User: A site on bacterial carboxymuconolactone decarboxylase poses a chemical problem: its mostly helical surface mixes greasy side chains with charged ones. How does a nanobody cover the former while accommodating the latter?

The target is: MKNQPPKRFTIFMDKYPEIANAYSALGDSVHKAGPLDEKTRALIKVAISGGARMEGAFHSHIKKARMLGVTREEVEHIVFLTLPTLGFPSMMTLLSWVEDLYKKK

The starting nanobody is: EVQLVESGGGLVQPGGSLRLSCAASGFTFKFFFMSWVRQAPGKGLEWIGRISTEGTTIYNPSLQSLVTISRDNSKNTLYLQMNSLRAEDTATYYCARDNIEYDDDVDYWGQGTTVTVSS

Folding the sequences together gives this model.
């Protein structure tokens, strides 16, 4: 079996170990600071990155959430929850990003 | 160089148990979700389960009652505990590193360890 080359995240974390370790420690502290479980935190991070319009982060958080068992229906529900606060054009942008992630190319 | 080395395979009787290990090196193990995958002779790859960096596990529903995945980030080691083994569990078992940036992509695989369930 042939292994694939490393990707951007892996390259960065390997190249900058002090930054990577400090970032990981910050994340660990944030995760332990309250009672929310890993799946719940993943869903909230999808909402945060979506609201901030960070397309790359939004996709990455959705992929992590999927690896934790989050369904497409749950991701779409997060997008719908943005409507009363962010408005229809913003919600439609996020919905299009979800559709892009779930389409085969 | 990223390396994943599985061990603990062998011959086991039906109803028996076995614990597989995967030693990881060449990358920061604690940053990655990890998976176990198996391939029975003449069959395709079958996903067994995944474990998050924090220890949350998701299993193939058909195998959920038979397997437990764990990890020890301080030892850079991934584990697969298998119980109540049957002949159909005969397969080569692979440790795999999940890649969050690609759909359905595992970016590194071990060489595998073979488990044979036979009386």
């Amino acid at each position: 079996m042939k292994n694939q080359p490393p990707k951007r995240f892996t390259i960065f974390m390997d190249k900058y170990p002090e930054i990577a370790n400090a970032y990981s420690a910050l994340g660990d502290s944030v995760h332990k600071a309250g009672p929310l479980d890993e799946k719940t935190r993943a869903l909230i991070k999808v909402a945060i990155s979506g609201g901030a319009r960070m397309e790359g982060a939004f996709h990455s958080h959705i992929k992590k959430a999927r690896m934790l068992g989050v369904t497409r229906e749950e991701v779409e529900h997060i997008v719908f929850l943005t409507l009363p606060t962010l408005g229809f054009p913003s919600m439609m942008t996020l919905l299009s990003w979800v559709e892009d992630l779930y389409k085969k190319k | 160089e990223v390396q994943l080395v599985e061990s603990g395979g062998g011959l086991v009787q039906p109803g028996g148990s076995l614990r597989l290990s995967c030693a990881a090196s060449g990358f920061t193990f604690k940053f990655f979700f990890m998976s176990w995958v198996r391939q029975a002779p003449g069959k395709g790859l079958e996903w067994i389960g995944r474990i998050s960096t924090e220890g949350t596990t998701i299993y193939n529903p058909s195998l959920q009652s038979l397997v437990t995945i764990s990890r020890d980030n301080s030892k850079n080691t991934l584990y697969l505990q298998m119980n109540s083994l049957r002949a159909e569990d005969t397969a080569t078992y692979y440790c795999a590193r999940d890649n969050i940036e690609y759909d359905d992509d595992v970016d590194y695989w071990g060489q595998g360890t073979t488990v044979t369930v036979s009386s």

Advisor: We can compare each candidate with the incumbent, the best design so far. All structures and binding effects here are computed, not measured. Numbering runs sequentially along each chain, without an antibody scheme.

User: Binder V106, in the CDR3 loop, grazes target Q4. What is the expected effect of V106→F?

Advisor: Essentially none is expected, so valine stays. The phenylalanine finds no lasting partner on the target.

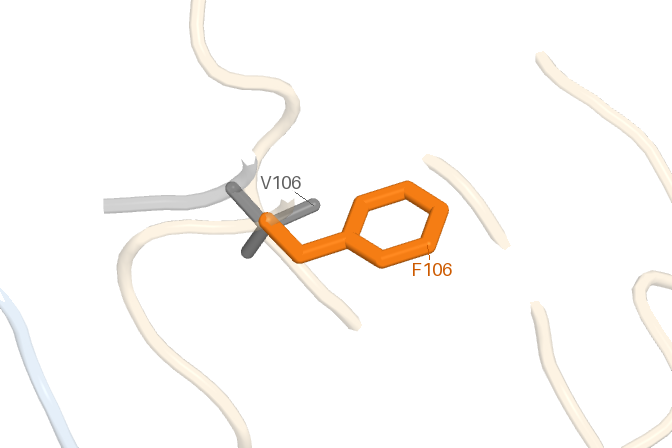
V106→F, with the old side chain gray and the new orange; target residues, blue elsewhere, are too distant to draw. In every panel, a dashed line is a polar contact in that particular model; only those that persist from model to model count as bonds in the text.

User: Binder F33, in CDR1, rests against target K64, M67 and L68. Verdict on F33→I?

Advisor: Predicted detrimental. The candidate has no reliable placement, though a smaller, branched side chain plausibly covers that patch less well.

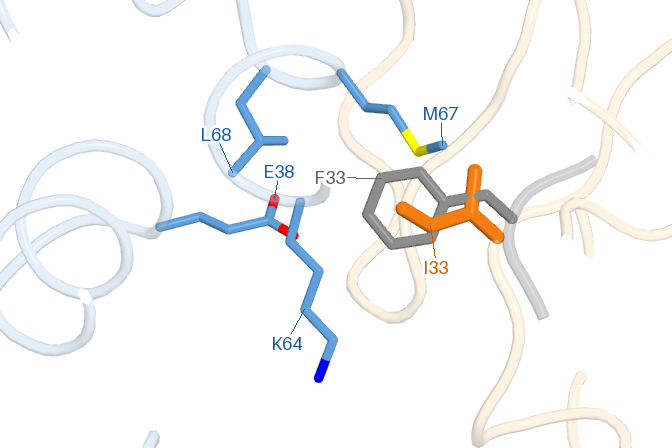
F33→I beside target E38, K64, M67 and L68.

User: Binder N99, in CDR3, brushes target K7. Should I worry about N99→P?

Advisor: Yes, binding is predicted to worsen. The binding geometry is uncertain; proline may restrict the loop's backbone unfavorably.

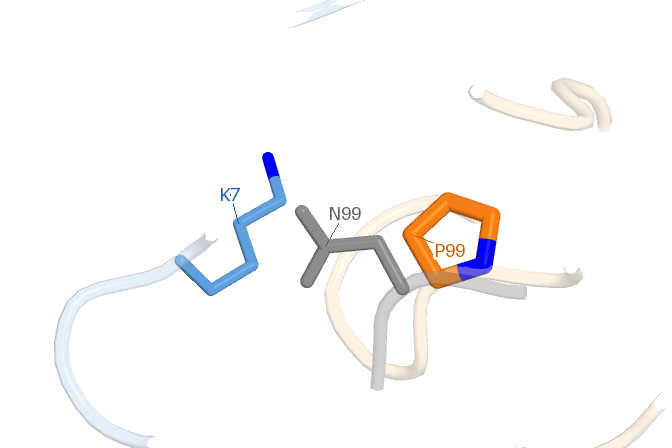
N99→P beside target K7.

User: In CDR3, binder E101 touches target K7 and hydrogen-bonds with F9 and K63, while binder Y108 meets target N3. Would E101→W with Y108→H destabilise the complex?

Advisor: Yes, it is predicted to be less stable. No dependable arrangement emerges, and neither edit can be blamed individually.

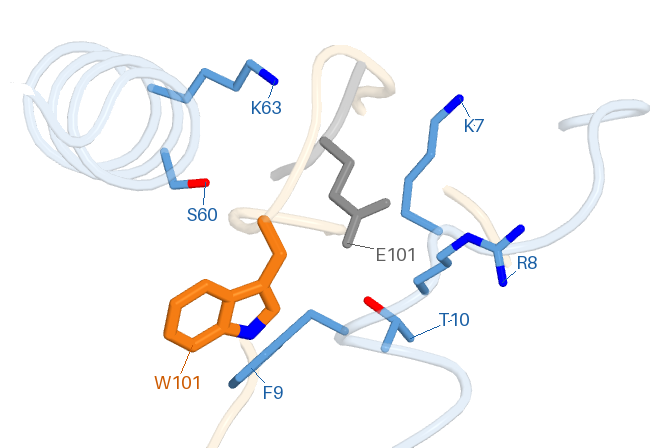
E101→W beside target K7, R8, F9, T10 and K63.

User: In CDR3, binder D98 contacts target M67, and binder V106 skims target Q4. Does D98→H with V106→F lose or gain affinity?

Advisor: It gains predicted affinity, and both edits enter the incumbent. H98 still meets target M67, while F106 has no stable contact. Binder R50 gains a hydrogen bond to M67's backbone, and binder Y102 moves from target K7 to K63 and K64, although binder I100 and E101 give up contacts. Since V106→F alone is neutral, histidine probably drives the gain, perhaps by removing a charge beside methionine.

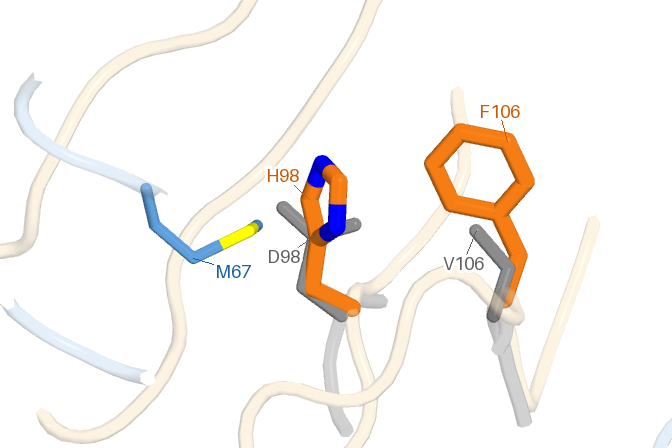
The D98→H, V106→F candidate near target M67.

User: Binder Y102 now lies against target K63 and K64. What should Y102→Q do?

Advisor: It is expected to diminish binding. Glutamine only brushes target K7 and K63, suggesting that the broad ring better covers the lysines' hydrocarbon stems.

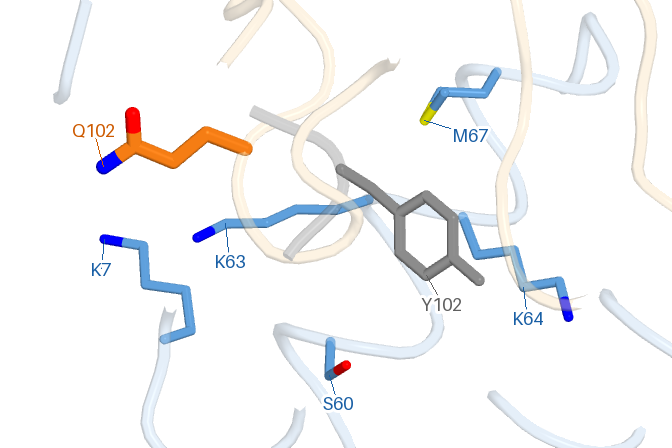
Y102→Q beside target K7, K63, K64 and M67.

User: Binder I100, in CDR3, now scarcely reaches target T10. Verdict on I100→L?

Advisor: Predicted beneficial, so it joins the incumbent. Leucine settles against target F9, while binder D104 and D105 gain salt bridges to target R66 and K7, respectively. Moving the side chain's branch away from the backbone may let the loop fit better.

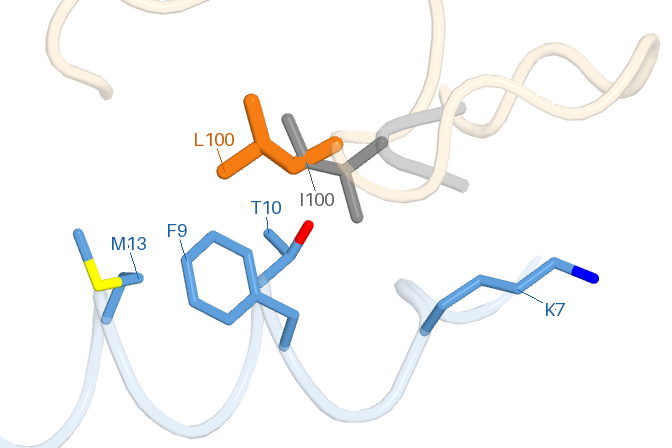
I100→L beside target K7, F9, T10 and M13.

User: In CDR2, binder T53 grazes target E38, while binder T56 hydrogen-bonds to E38 and touches target L68. Could T53→K with T56→W wreck binding?

Advisor: Yes, binding is predicted to worsen sharply, with no trustworthy placement. Losing the hydroxyl at 56 and adding bulk could explain it, but the edits are not separated.

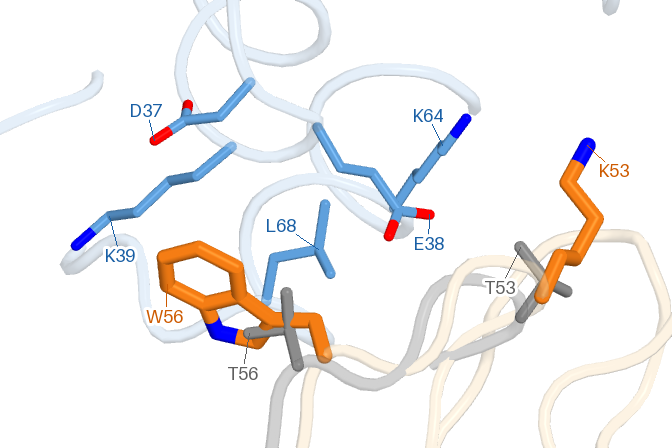
T53→K and T56→W near target D37, E38, K39 and L68.

User: Binder H98 sits against target M67. Would H98→V destabilise the complex?

Advisor: Yes, the modelled complex is greatly destabilised, and its geometry is unresolved. Valine also lacks aspartate's charge, so charge removal alone cannot explain histidine's advantage; its shape or polarity probably matters.

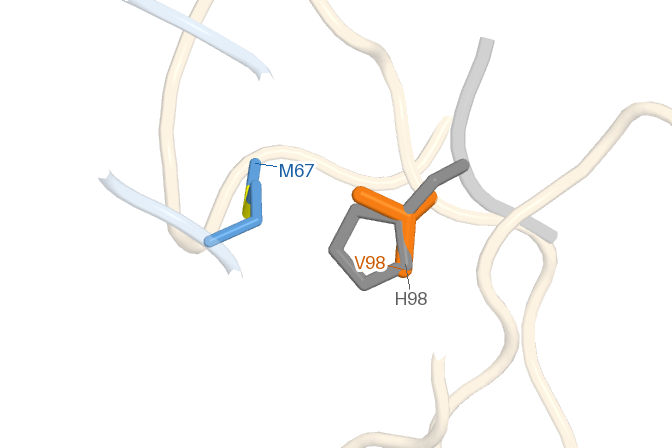
H98→V beside target M67.

User: Binder F31, in CDR1, currently contacts target S24. Does F31→L lose or gain affinity?

Advisor: It gains substantially in predicted affinity and becomes the incumbent. Leucine nestles among target M13, A20 and S24. Binder T28 picks up target A20 and N21, and binder K30 reaches S24, although contacts with target M1 and R66 disappear. The smaller side chain may let CDR1 sit closer to the helix.

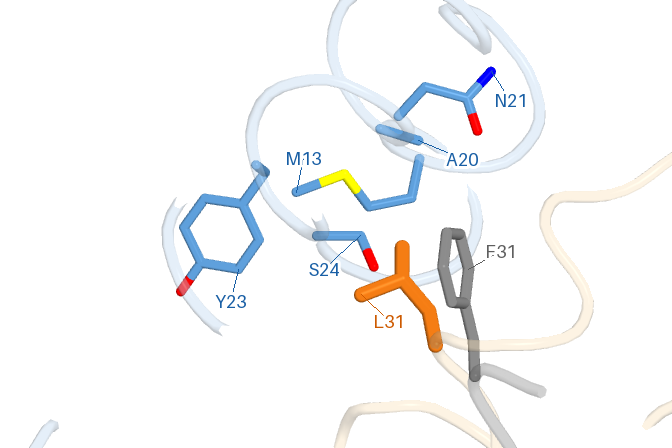
F31→L beside target M13, A20, N21, Y23 and S24.

User: Binder F33 still covers target K64, M67 and L68. What is expected of F33→I in this incumbent?

Advisor: It is expected to diminish binding again. Isoleucine retains only M67, supporting the idea that the ring's breadth matters.

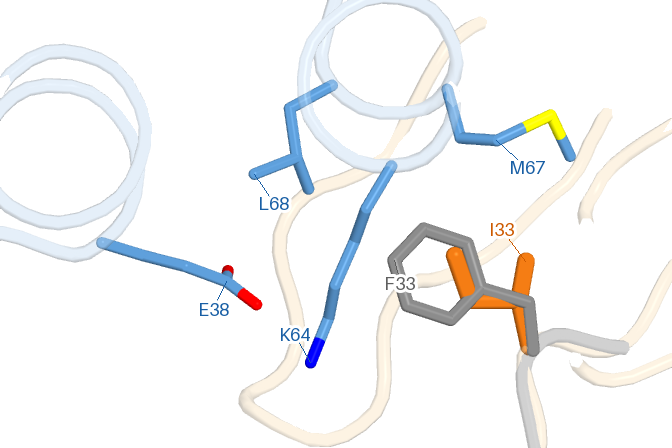
F33→I among target E38, K64, M67 and L68.

User: Binder D103, in CDR3, forms a salt bridge with target K7. Verdict on D103→W?

Advisor: Predicted strongly detrimental. No convincing binding mode emerges, but tryptophan cannot keep the charge pair, and its bulk may disturb the loop.

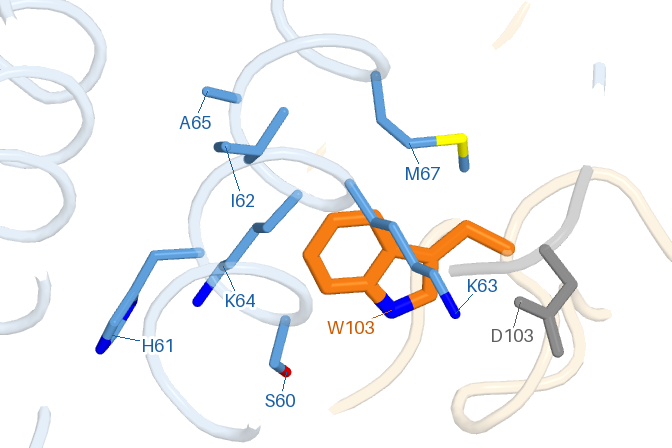
D103→W, overlaid on the earlier design's pose, near target S60, K63, K64 and M67.

User: Binder F33 spans target K64, M67 and L68, and binder I58, in CDR2, also touches L68. Should I worry about F33→H with I58→V?

Advisor: Yes, predicted binding is far worse, and the contacts cannot be assigned reliably. One edit adds polarity and the other shortens a side chain, so either might weaken the hydrophobic cover over L68.

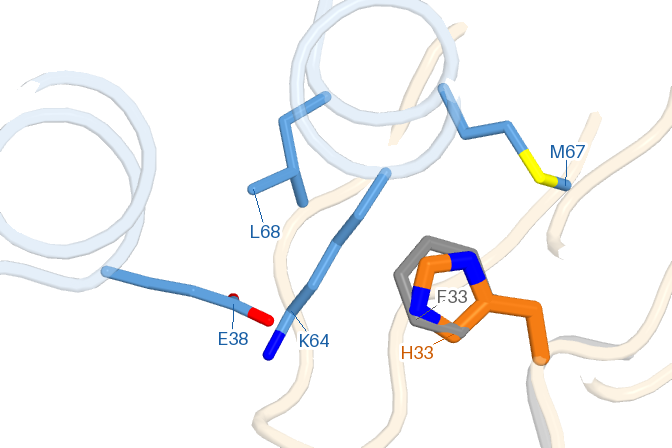
F33→H beside target E38, K64, M67 and L68.

User: Binder F33 covers that same patch, while binder L100 now meets target F9, T10 and M13. Would F33→V with L100→Y destabilise the complex?

Advisor: Yes, severe destabilisation is predicted. Valine hardly reaches target M67. Tyrosine touches target F9 and hydrogen-bonds to K64, but binder E101 loses its bonds to the backbone of target R8 and F9. Lost packing and a shifted CDR3 may both contribute.

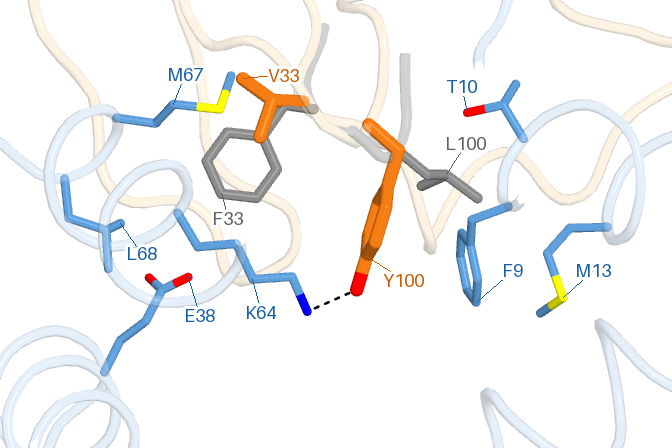
F33→V and L100→Y near target F9, T10, M13, K64, M67 and L68.

User: Binder N99 leans on target K7, with which binder D103 pairs. Does N99→D with D103→E lose or gain affinity?

Advisor: It loses a great deal of predicted affinity, with no settled geometry to explain why. Extra negative charge near a lysine apparently is not enough, though either edit could be responsible.

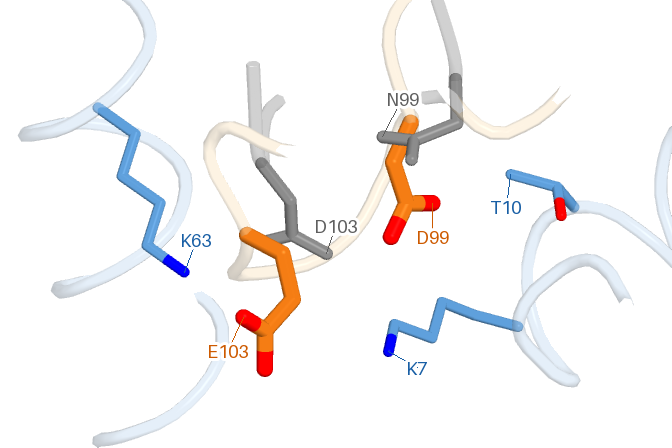
N99→D and D103→E near target K7, T10 and K63.

User: Binder T56 hydrogen-bonds to target E38 and touches L68; binder D105, in CDR3, skims target Q4 and K7. What is expected of T56→S with D105→E?

Advisor: Little effect on binding is expected, so the incumbent stays. Serine keeps the E38 bond without the L68 contact, and glutamate rests against Q4. The hydroxyl may matter more than threonine's methyl, or the edits may offset each other.

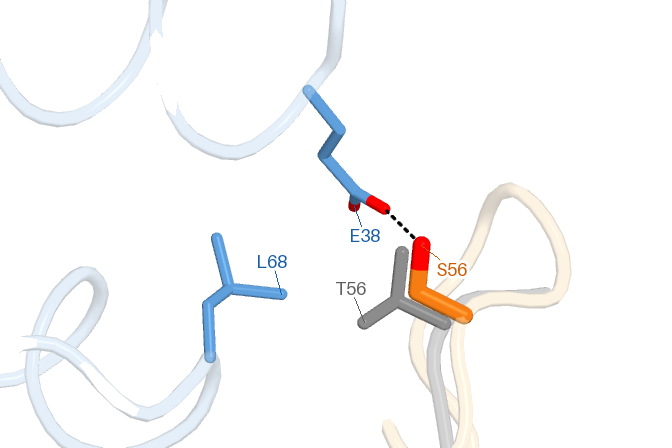
T56→S beside target E38 and L68.

User: Binder T28, in CDR1, contacts target A20 and N21. Binder E101 touches target K7 and hydrogen-bonds to the backbone of R8, F9 and T10, plus T10's side chain. Verdict on T28→P with E101→D?

Advisor: Predicted strongly detrimental. Proline only grazes target D14 and N21, while aspartate keeps K7 but loses those hydrogen bonds. It is plausibly too short, although proline may share the blame.

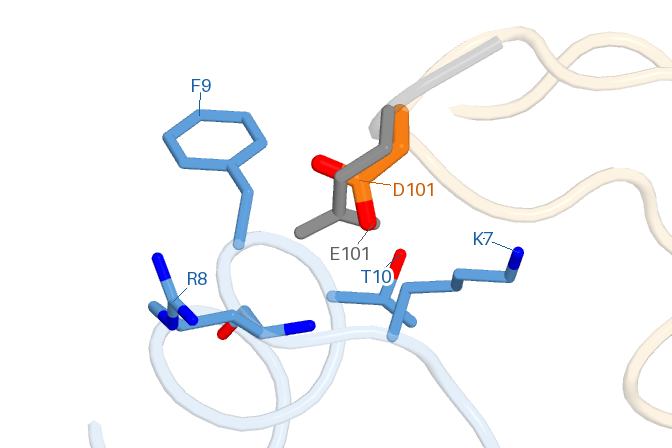
E101→D beside target K7, R8, F9 and T10.

User: Which design comes out best?

Advisor: The incumbent carrying F31→L, D98→H, I100→L and V106→F, which is predicted to bind far better than the start, with a confidently modelled interface. F106 appears to be a passenger.

Its sequence is: EVQLVESGGGLVQPGGSLRLSCAASGFTFKLFFMSWVRQAPGKGLEWIGRISTEGTTIYNPSLQSLVTISRDNSKNTLYLQMNSLRAEDTATYYCARHNLEYDDDFDYWGQGTTVTVSS

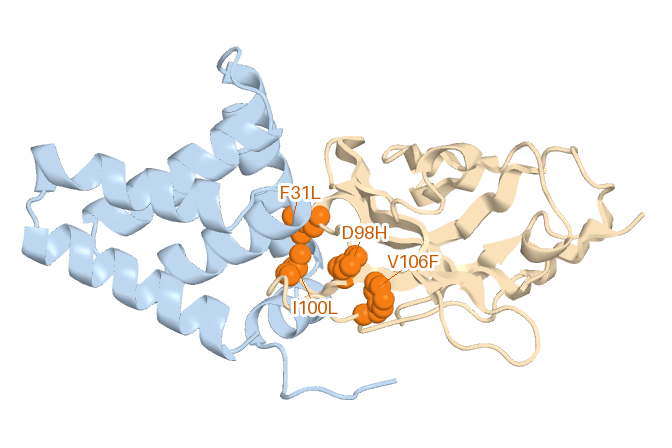
The final complex, with the target pale blue, the binder pale orange and side chains differing from the start as orange spheres.

User: What does this target want from a binder?

Advisor: The predictions favor hydrophobic side chains matched in shape to each patch: leucine at binder 31 against target M13, A20 and S24, leucine at 100 against target F9, T10 and M13, and phenylalanine at 33 across target K64, M67 and L68. Rings also suit binder 98 and 102, with histidine beside target M67 and tyrosine along target K63 and K64.

Around these, they favor well-placed polar groups: glutamate at binder 101 for the target backbone from R8 to T10, aspartate at 103 for target K7, and a hydroxyl at 56 for target E38. The evidence for 101 and 56 is less direct, coming from paired edits.

They argue against shrinking binder F33, and against valine at 98, proline at 99, glutamine at 102 and tryptophan at 103. Fit appears to count for more than added bulk or charge.